The surface the binder covers on this target, an RloB domain-containing protein from Actinomadura, runs from a largely hydrophobic patch on the strands, across a polar helix face, to a cluster of charged side chains. The binder is an 80-residue helical minibinder. Every structure and binding outcome here comes from computation, and none from experiment.

Target sequence: MTSKGKNRKRGAPARSTSSRPRDQYGQNRRSLVVTVVCEGKTERDYLSCLNDEAGQEGRFFINLAPASQPNQGFKPEKAVQQAIEAKKQLPAADKKQVWVVFDRDENTDIPRAFRLADVHNIEVAFSAPSFDLWLWLHFAPGLPSQSSNDQILRSLNAVAGFEYYGKRSGGKSSNSNPKRLNDKQRSVLWGKRVDAVRLARKLVDRCWEGHCEAKQKPAESGHADNCDPLRRDTQTDFYRLMELLRVADRSERRHRRSS

Starting binder sequence: MSEEEELKELKKRIKEIIKQIEKELKELTPKQKEKLKKKIEKLKELKKEFKENQDDLYILYYIKYFLNNILHKVERVKDE

The two are predicted to dock like this:
Amino acid sequence: MTSKGKNRKRGAPARSTSSRPRDQYGQNRRSLVVTVVCEGKTERDYLSCLNDEAGQEGRFFINLAPASQPNQGFKPEKAVQQAIEAKKQLPAADKKQVWVVFDRDENTDIPRAFRLADVHNIEVAFSAPSFDLWLWLHFAPGLPSQSSNDQILRSLNAVAGFEYYGKRSGGKSSNSNPKRLNDKQRSVLWGKRVDAVRLARKLVDRCWEGHCEAKQKPAESGHADNCDPLRRDTQTDFYRLMELLRVADRSERRHRRSS
Amino acid sequence: MSEEEELKELKKRIKEIIKQIEKELKELTPKQKEKLKKKIEKLKELKKEFKENQDDLYILYYIKYFLNNILHKVERVKDE
Repeated sequence: MTSKGKNRKRGAPARSTSSRPRDQYGQNRRSLVVTVVCEGKTERDYLSCLNDEAGQEGRFFINLAPASQPNQGFKPEKAVQQAIEAKKQLPAADKKQVWVVFDRDENTDIPRAFRLADVHNIEVAFSAPSFDLWLWLHFAPGLPSQSSNDQILRSLNAVAGFEYYGKRSGGKSSNSNPKRLNDKQRSVLWGKRVDAVRLARKLVDRCWEGHCEAKQKPAESGHADNCDPLRRDTQTDFYRLMELLRVADRSERRHRRSS
Repeated sequence: MSEEEELKELKKRIKEIIKQIEKELKELTPKQKEKLKKKIEKLKELKKEFKENQDDLYILYYIKYFLNNILHKVERVKDE
């Protein structure tokens, strides 16, 4: 665990006020709860896939908050406010891993969102230009050099099974979100998650080695403390959440077997 | 917040989520409900666990987390 706090206090004498039963919900399968507030429904669909594919092994559980996502989603600062509220409603043991997922896009509240998250010890998975970059990295032949969100969507739309991702059918009449991930799309993404992590990490490595001017690789964020998120180009921090959950290392590749 | 107050608030929240899930399920077609058959079975199990574990914060938080995911799945199927 890469939390900012001191985790050794959890090993202190077990004189806590309540004894928790050891049963099918025991510490082996639910030892890590990660609460995540997302900007939109696409990110929730992706995270729900991680729960379905790997959370059943009991190593972690992703608590998607709020339980129901409004259609308009949350802009960055509002997403952080939702995460602060969700954190208040968690038991102390689960307050250590609260995350927000939001995009650079054309949002004007990014600096405020990062400052608010930092004050409240909320982790940020930030994507520039957007979460669509994270999805594209599952299929990319190498490091993308430069992409607007439109260019990323065009690349995704060339992938089998993603031809209509982000496209509106008929324009004005549908309540359906054009960026939802169906079961087949999620299965393909699950199979390619290790590639996405590898590429995303390399993109962040280029940031801290050059743009952030860090003398050594930061242990927690992958970015220097003074790294301005508005100056980041074509990169995503979402891989850090995948690493926390341990769903994309080489041993997971061998453990993933067809049913 | 005291443990007693925490239990009361958590139970209230669990009841609200269950009510919302059941409302959304009533709005689904039989085909959509078939896609959710396993989740509906899990909902029944969680409701039983809720009734049986009214004083256990750990189990109640577990129940709430699974109910949140069930509601997400119901909403996803409804949007498809």

The starting design, the first lead, lays its third helix across this surface. Binder Tyr65 rests against target Val33, Phe61, Asn63 and Leu90, binder His72 meets target Arg44 and Asp45, and binder Arg76 and Asp79 form salt bridges at the charged end.

Lys39 to Arg with Glu80 to Asp yields a binder predicted to grip the target far less firmly than the current lead. Lys39, in helix 2, only grazes target Asp52, as the terminal Glu80 does target Asn182. Both mutations preserve charge, yet the mutant cannot be placed reliably on the target. These faint contacts do not explain the loss, and the pair is dropped.

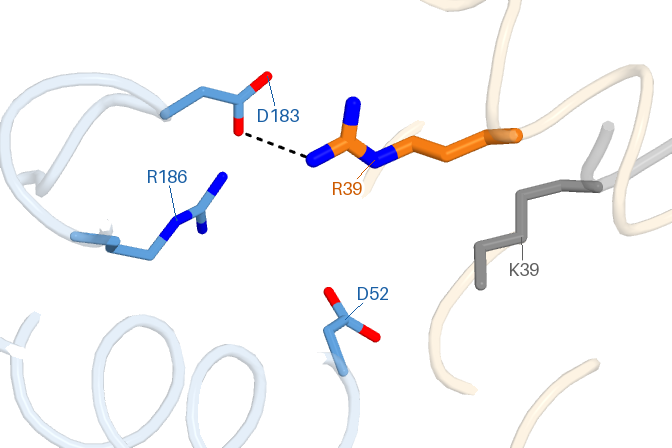
Lys39 to Arg near target Asp52, Asp183 and Arg186, with the old side chain gray, the new one orange and target residues blue. The close-ups each come from a single predicted structure, whose polar contacts are dashed; the text goes by what most predictions agree on, which may be fewer bonds.

With Arg76 to Gln applied, predicted binding is roughly maintained. In helix 3, Arg76 forms a salt bridge with target Asp183 but sits near the like charge of target Arg186. Gln gives up both, stays against target Asp45 and Arg180, and adds a hydrogen bond to Asp45. The pose shifts and binder Tyr58 leaves target Tyr25. Gains and losses may cancel, and the lead keeps Arg76.

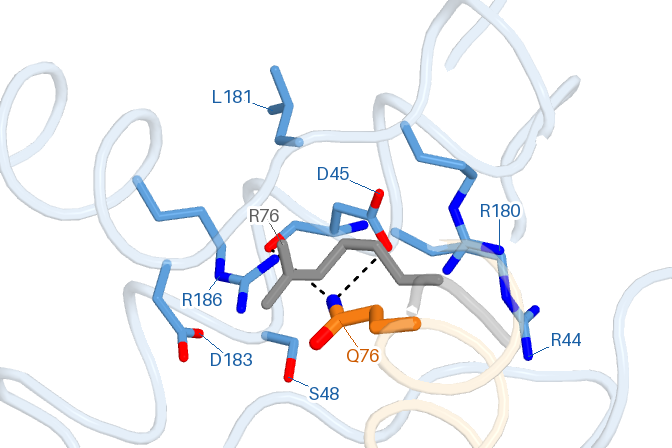
Arg76 to Gln among target Asp45, Arg180, Asp183 and Arg186.

If Arg13 to Asn and Asn69 to Arg were made together, binding would be expected to suffer severely. Arg13, in helix 1, just brushes target Ala67, while Asn69, in helix 3, lies against target Phe61. The mutant has no dependable binding mode and is discarded. A long, charged side chain may fit poorly in the middle of the interface, but neither mutation is tested alone.

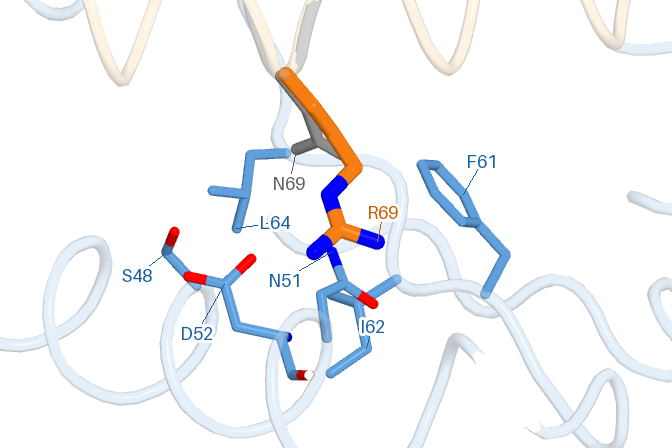
Asn69 to Arg, overlaid on the earlier pose, near target Ser48, Asn51, Asp52 and Phe61.

Tyr65 to Arg is assessed, and in the model it falls far below the current lead. The helix 3 tyrosine covers target Val33, Phe61, Asn63 and Leu90 and hydrogen-bonds to Asp94. Arg could in principle pair with that aspartate, but no credible complex emerges, suggesting that this mostly nonpolar patch needs the ring. Tyr65 stays.

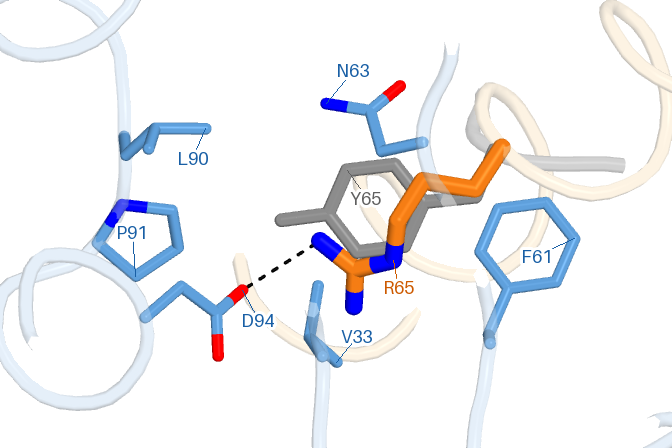
Tyr65 to Arg beside target Val33, Phe61, Leu90 and Asp94.

Two helix 3 mutations, Tyr62 to Phe and Leu71 to Met, greatly strengthen predicted binding. Position 62 loses its hydroxyl and moves from target Tyr25 and Arg30 to Gln27 and Val33, while Met71 keeps leucine's contact with target Ala67. The binder resettles, and its His72 gains a hydrogen bond to target Ser48. A plain ring may suit the nonpolar Val33 better, though the credit belongs to the pair. This mutant becomes the current lead.

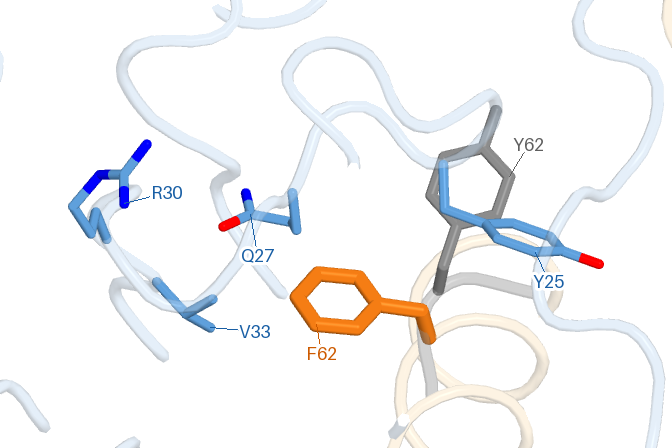
Tyr62 to Phe with target Tyr25, Gln27, Arg30 and Val33.

Arg13 to Gln, placed in the current lead, leaves computed binding about where it was. In this pose the helix 1 arginine leans on target Gln89, which the shorter glutamine hardly reaches. The bond from binder His72 to target Ser48 also disappears, so neither contact seems decisive. Arg13 is retained.

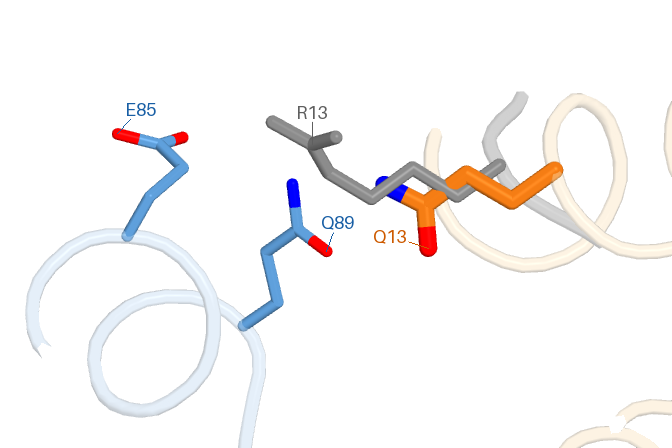
Arg13 to Gln near target Glu85 and Gln89.

Glu49 to Tyr gives a binder modelled to hold the target much less firmly than the current lead. Glu49, in helix 2, only skims target Gln24 and Tyr25, and with Tyr the binder's placement becomes uncertain. So marginal a contact offers no clear explanation. The mutation is set aside.

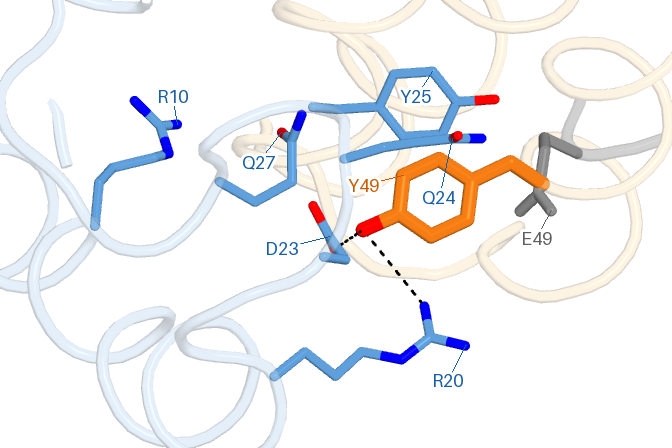
Glu49 to Tyr near target Arg20, Asp23, Gln24 and Tyr25.

With Tyr65 to Trp applied, predicted binding is sharply reduced. Trp is still aromatic, but it is bulkier and lacks the hydroxyl that bonds to target Asp94, and the mutant finds no convincing fit. Taken with the Arg result, this suggests that the patch around target Val33, Phe61 and Leu90 selects for tyrosine's particular shape and polar tip. The lead is unchanged.

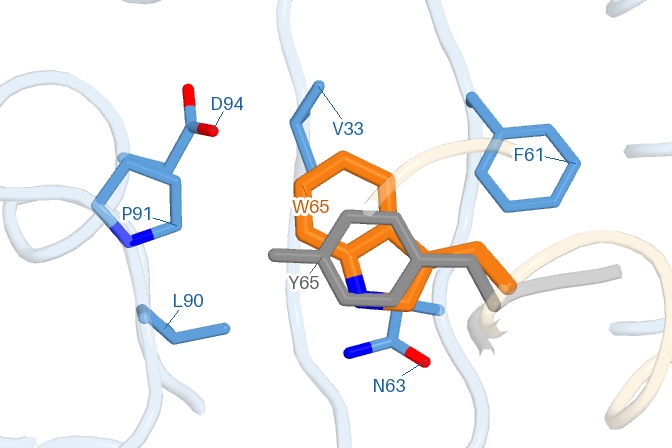
Tyr65 to Trp beside target Val33, Phe61, Asn63, Leu90 and Asp94.

If Phe62 to Asn were made, the prediction is that binding would be badly compromised. The ring lies against target Gln27 and Val33, whereas the Asn mutant has no well-defined position on the target. A small amide probably cannot replace that broad packing surface. Phe62 remains.

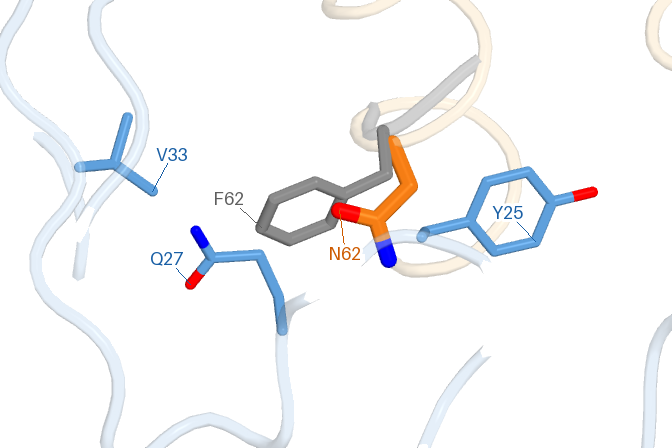
Phe62 to Asn, overlaid on the earlier pose, with target Tyr25, Gln27 and Val33.

His72 to Phe and Lys73 to Met are assessed together, and the mutant is computed to underperform the current lead by a wide margin. Phe still fits against target Arg44, Asp45 and Leu64, but cannot make histidine's hydrogen bonds to Asp45 and Ser48. Next along helix 3, Met73 removes a positive charge near target Arg186 but makes only glancing contact, and binder Arg76 loses touch with target Asp45. Leaving that aspartate unpartnered beside a nonpolar ring is a plausible cost, although the mutations are not separated. Neither is kept.

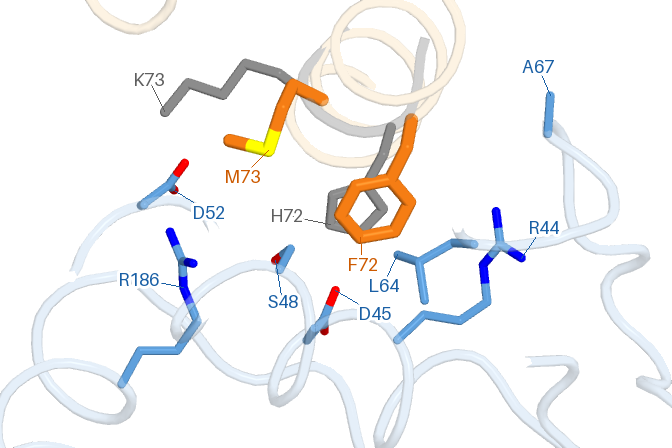
His72 to Phe and Lys73 to Met with target Arg44, Asp45, Ser48, Asp52 and Arg186.

Toward opposite ends of helix 3, Tyr58 to Glu and Glu75 to Gln together strengthen modelled binding. Glu58 turns a packing contact with target Arg29 into a salt bridge. Gln75 keeps the hydrogen bond to target Ser68 and adds one to the backbone of Gln69. As the pose adjusts, binder Met71 reaches target Ser68 and binder His72 loses its bond to target Ser48. Either new polar pairing could account for the gain, and both mutations enter the lead.

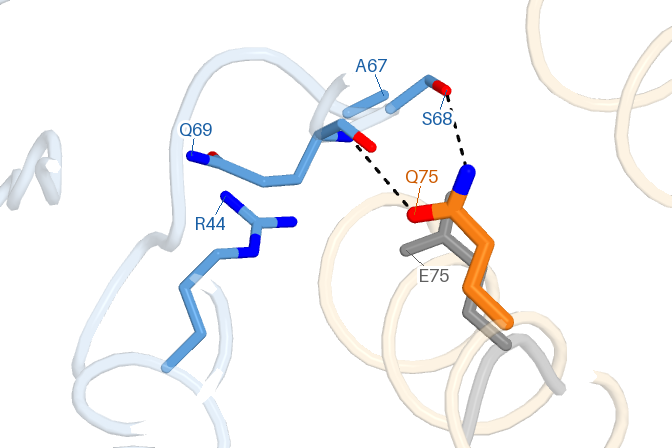
Glu75 to Gln near target Arg44, Ala67, Ser68 and Gln69.

Asp79 to Lys, placed in the current lead, shifts predicted binding very unfavorably. At the end of helix 3, Asp79 forms salt bridges with target Lys41 and Arg180. Reversing its charge likely turns attraction into repulsion, and the mutant cannot be positioned with any certainty. Asp79 stays.

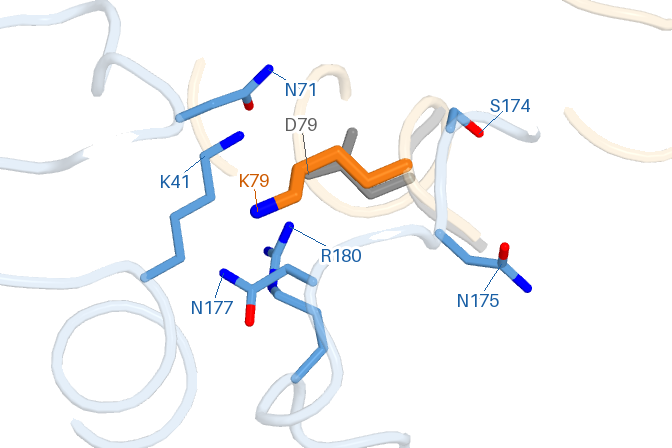
Asp79 to Lys, overlaid on the earlier pose, near target Lys41, Asn177 and Arg180.

Glu49 to Tyr with Phe62 to Met yields a binder expected to grip less firmly than the current lead. Glu49 has no lasting contact here, while Tyr49 hydrogen-bonds to target Asp23 and rests on Tyr25, which binder Lys42 and Leu46 also engage in a shifted pose. However, Met62 only grazes target Val33, where Phe met both Val33 and Tyr25, and binder Asn68 loses its bond to the backbone of target Leu64. The new peripheral contacts apparently do not repay the central losses, though Tyr49, harmful alone earlier, may share the blame. Both mutations are dropped.

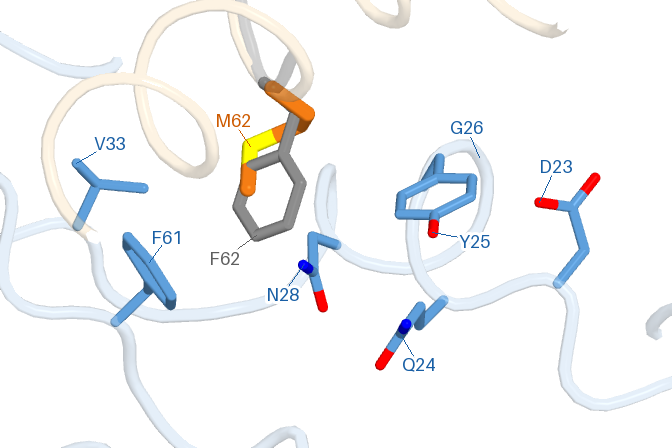
Phe62 to Met with target Tyr25, Val33 and Phe61.

With Phe66 to Gln applied, computed binding is enhanced. Both side chains reach from helix 3 to target Phe61, but the pose moves. Binder Glu58 gains a salt bridge to target Arg30, and binder Asn69 a hydrogen bond to target Ser48. Meanwhile binder Tyr61, Lys64 and Met71 lose contacts with target Leu90, Gln89 and Ser68, respectively. The benefit may come from reseating the helix more than from any local interaction. Gln66 joins the lead.

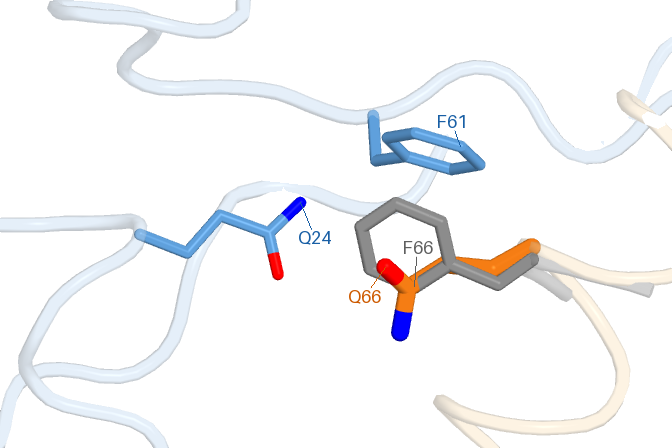
Phe66 to Gln near target Gln24 and Phe61.

If Asn69 to His were made, binding would be expected to improve. Asn69 hydrogen-bonds to target Ser48 and Asn51 and touches Phe61. His keeps the Ser48 bond, gives up the one to Asn51, and lays its ring against all three residues. The pose shifts, and binder Lys73 loses a bond to target Ser48. A compact polar ring seems to suit this border between polar and aromatic surface, and His69 is carried forward.

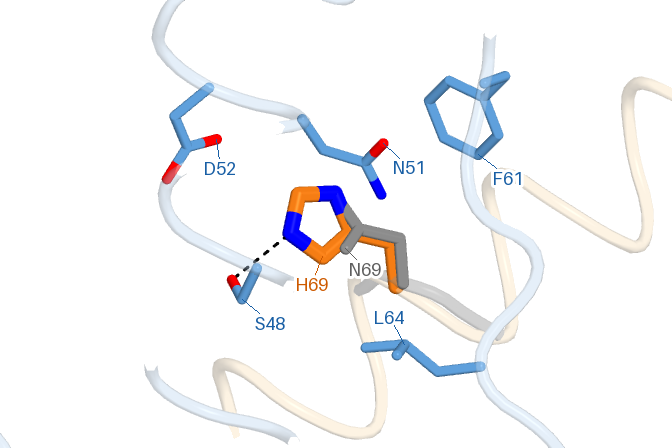
Asn69 to His among target Ser48, Asn51, Asp52 and Phe61.

This last lead is the best design overall, predicted to bind far better than the start. It carries Tyr58 to Glu, Tyr62 to Phe, Phe66 to Gln, Asn69 to His, Leu71 to Met and Glu75 to Gln. Its modelled interface is confident, although Glu58 and Met71 are not among its steady contacts.

Final binder sequence: MSEEEELKELKKRIKEIIKQIEKELKELTPKQKEKLKKKIEKLKELKKEFKENQDDLEILYFIKYQLNHIMHKVQRVKDE

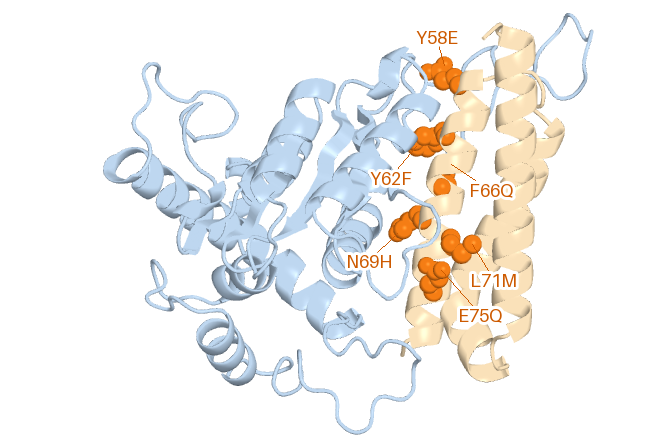
The whole final complex, with the target pale blue, the binder pale orange and side chains that differ from the start as orange spheres.

The predictions favor a binder whose third helix follows the changing chemistry of this surface. Over the hydrophobic patch around target Val33 and Phe61, they favor Phe at binder position 62 and Tyr at 65, its hydroxyl reaching target Asp94, while Gln does better than Phe at 66. In the middle, they favor side chains that both pack and hydrogen-bond: His69 to target Ser48, His72 to target Arg44 and Asp45, and Gln75 to target Ser68, alongside the unmutated Asn68 to target Asn63. At the charged end, they favor an acidic residue at 79 facing target Lys41 and Arg180, whereas 76 accepts Arg or Gln.

The predictions argue against Arg or Trp at binder position 65, a small polar residue at 62, a positive charge at 79 and Tyr at 49. With less certainty, because these come only in paired mutations, they also disfavor Met at 62, Arg at 69 and nonpolar residues at 72 and 73.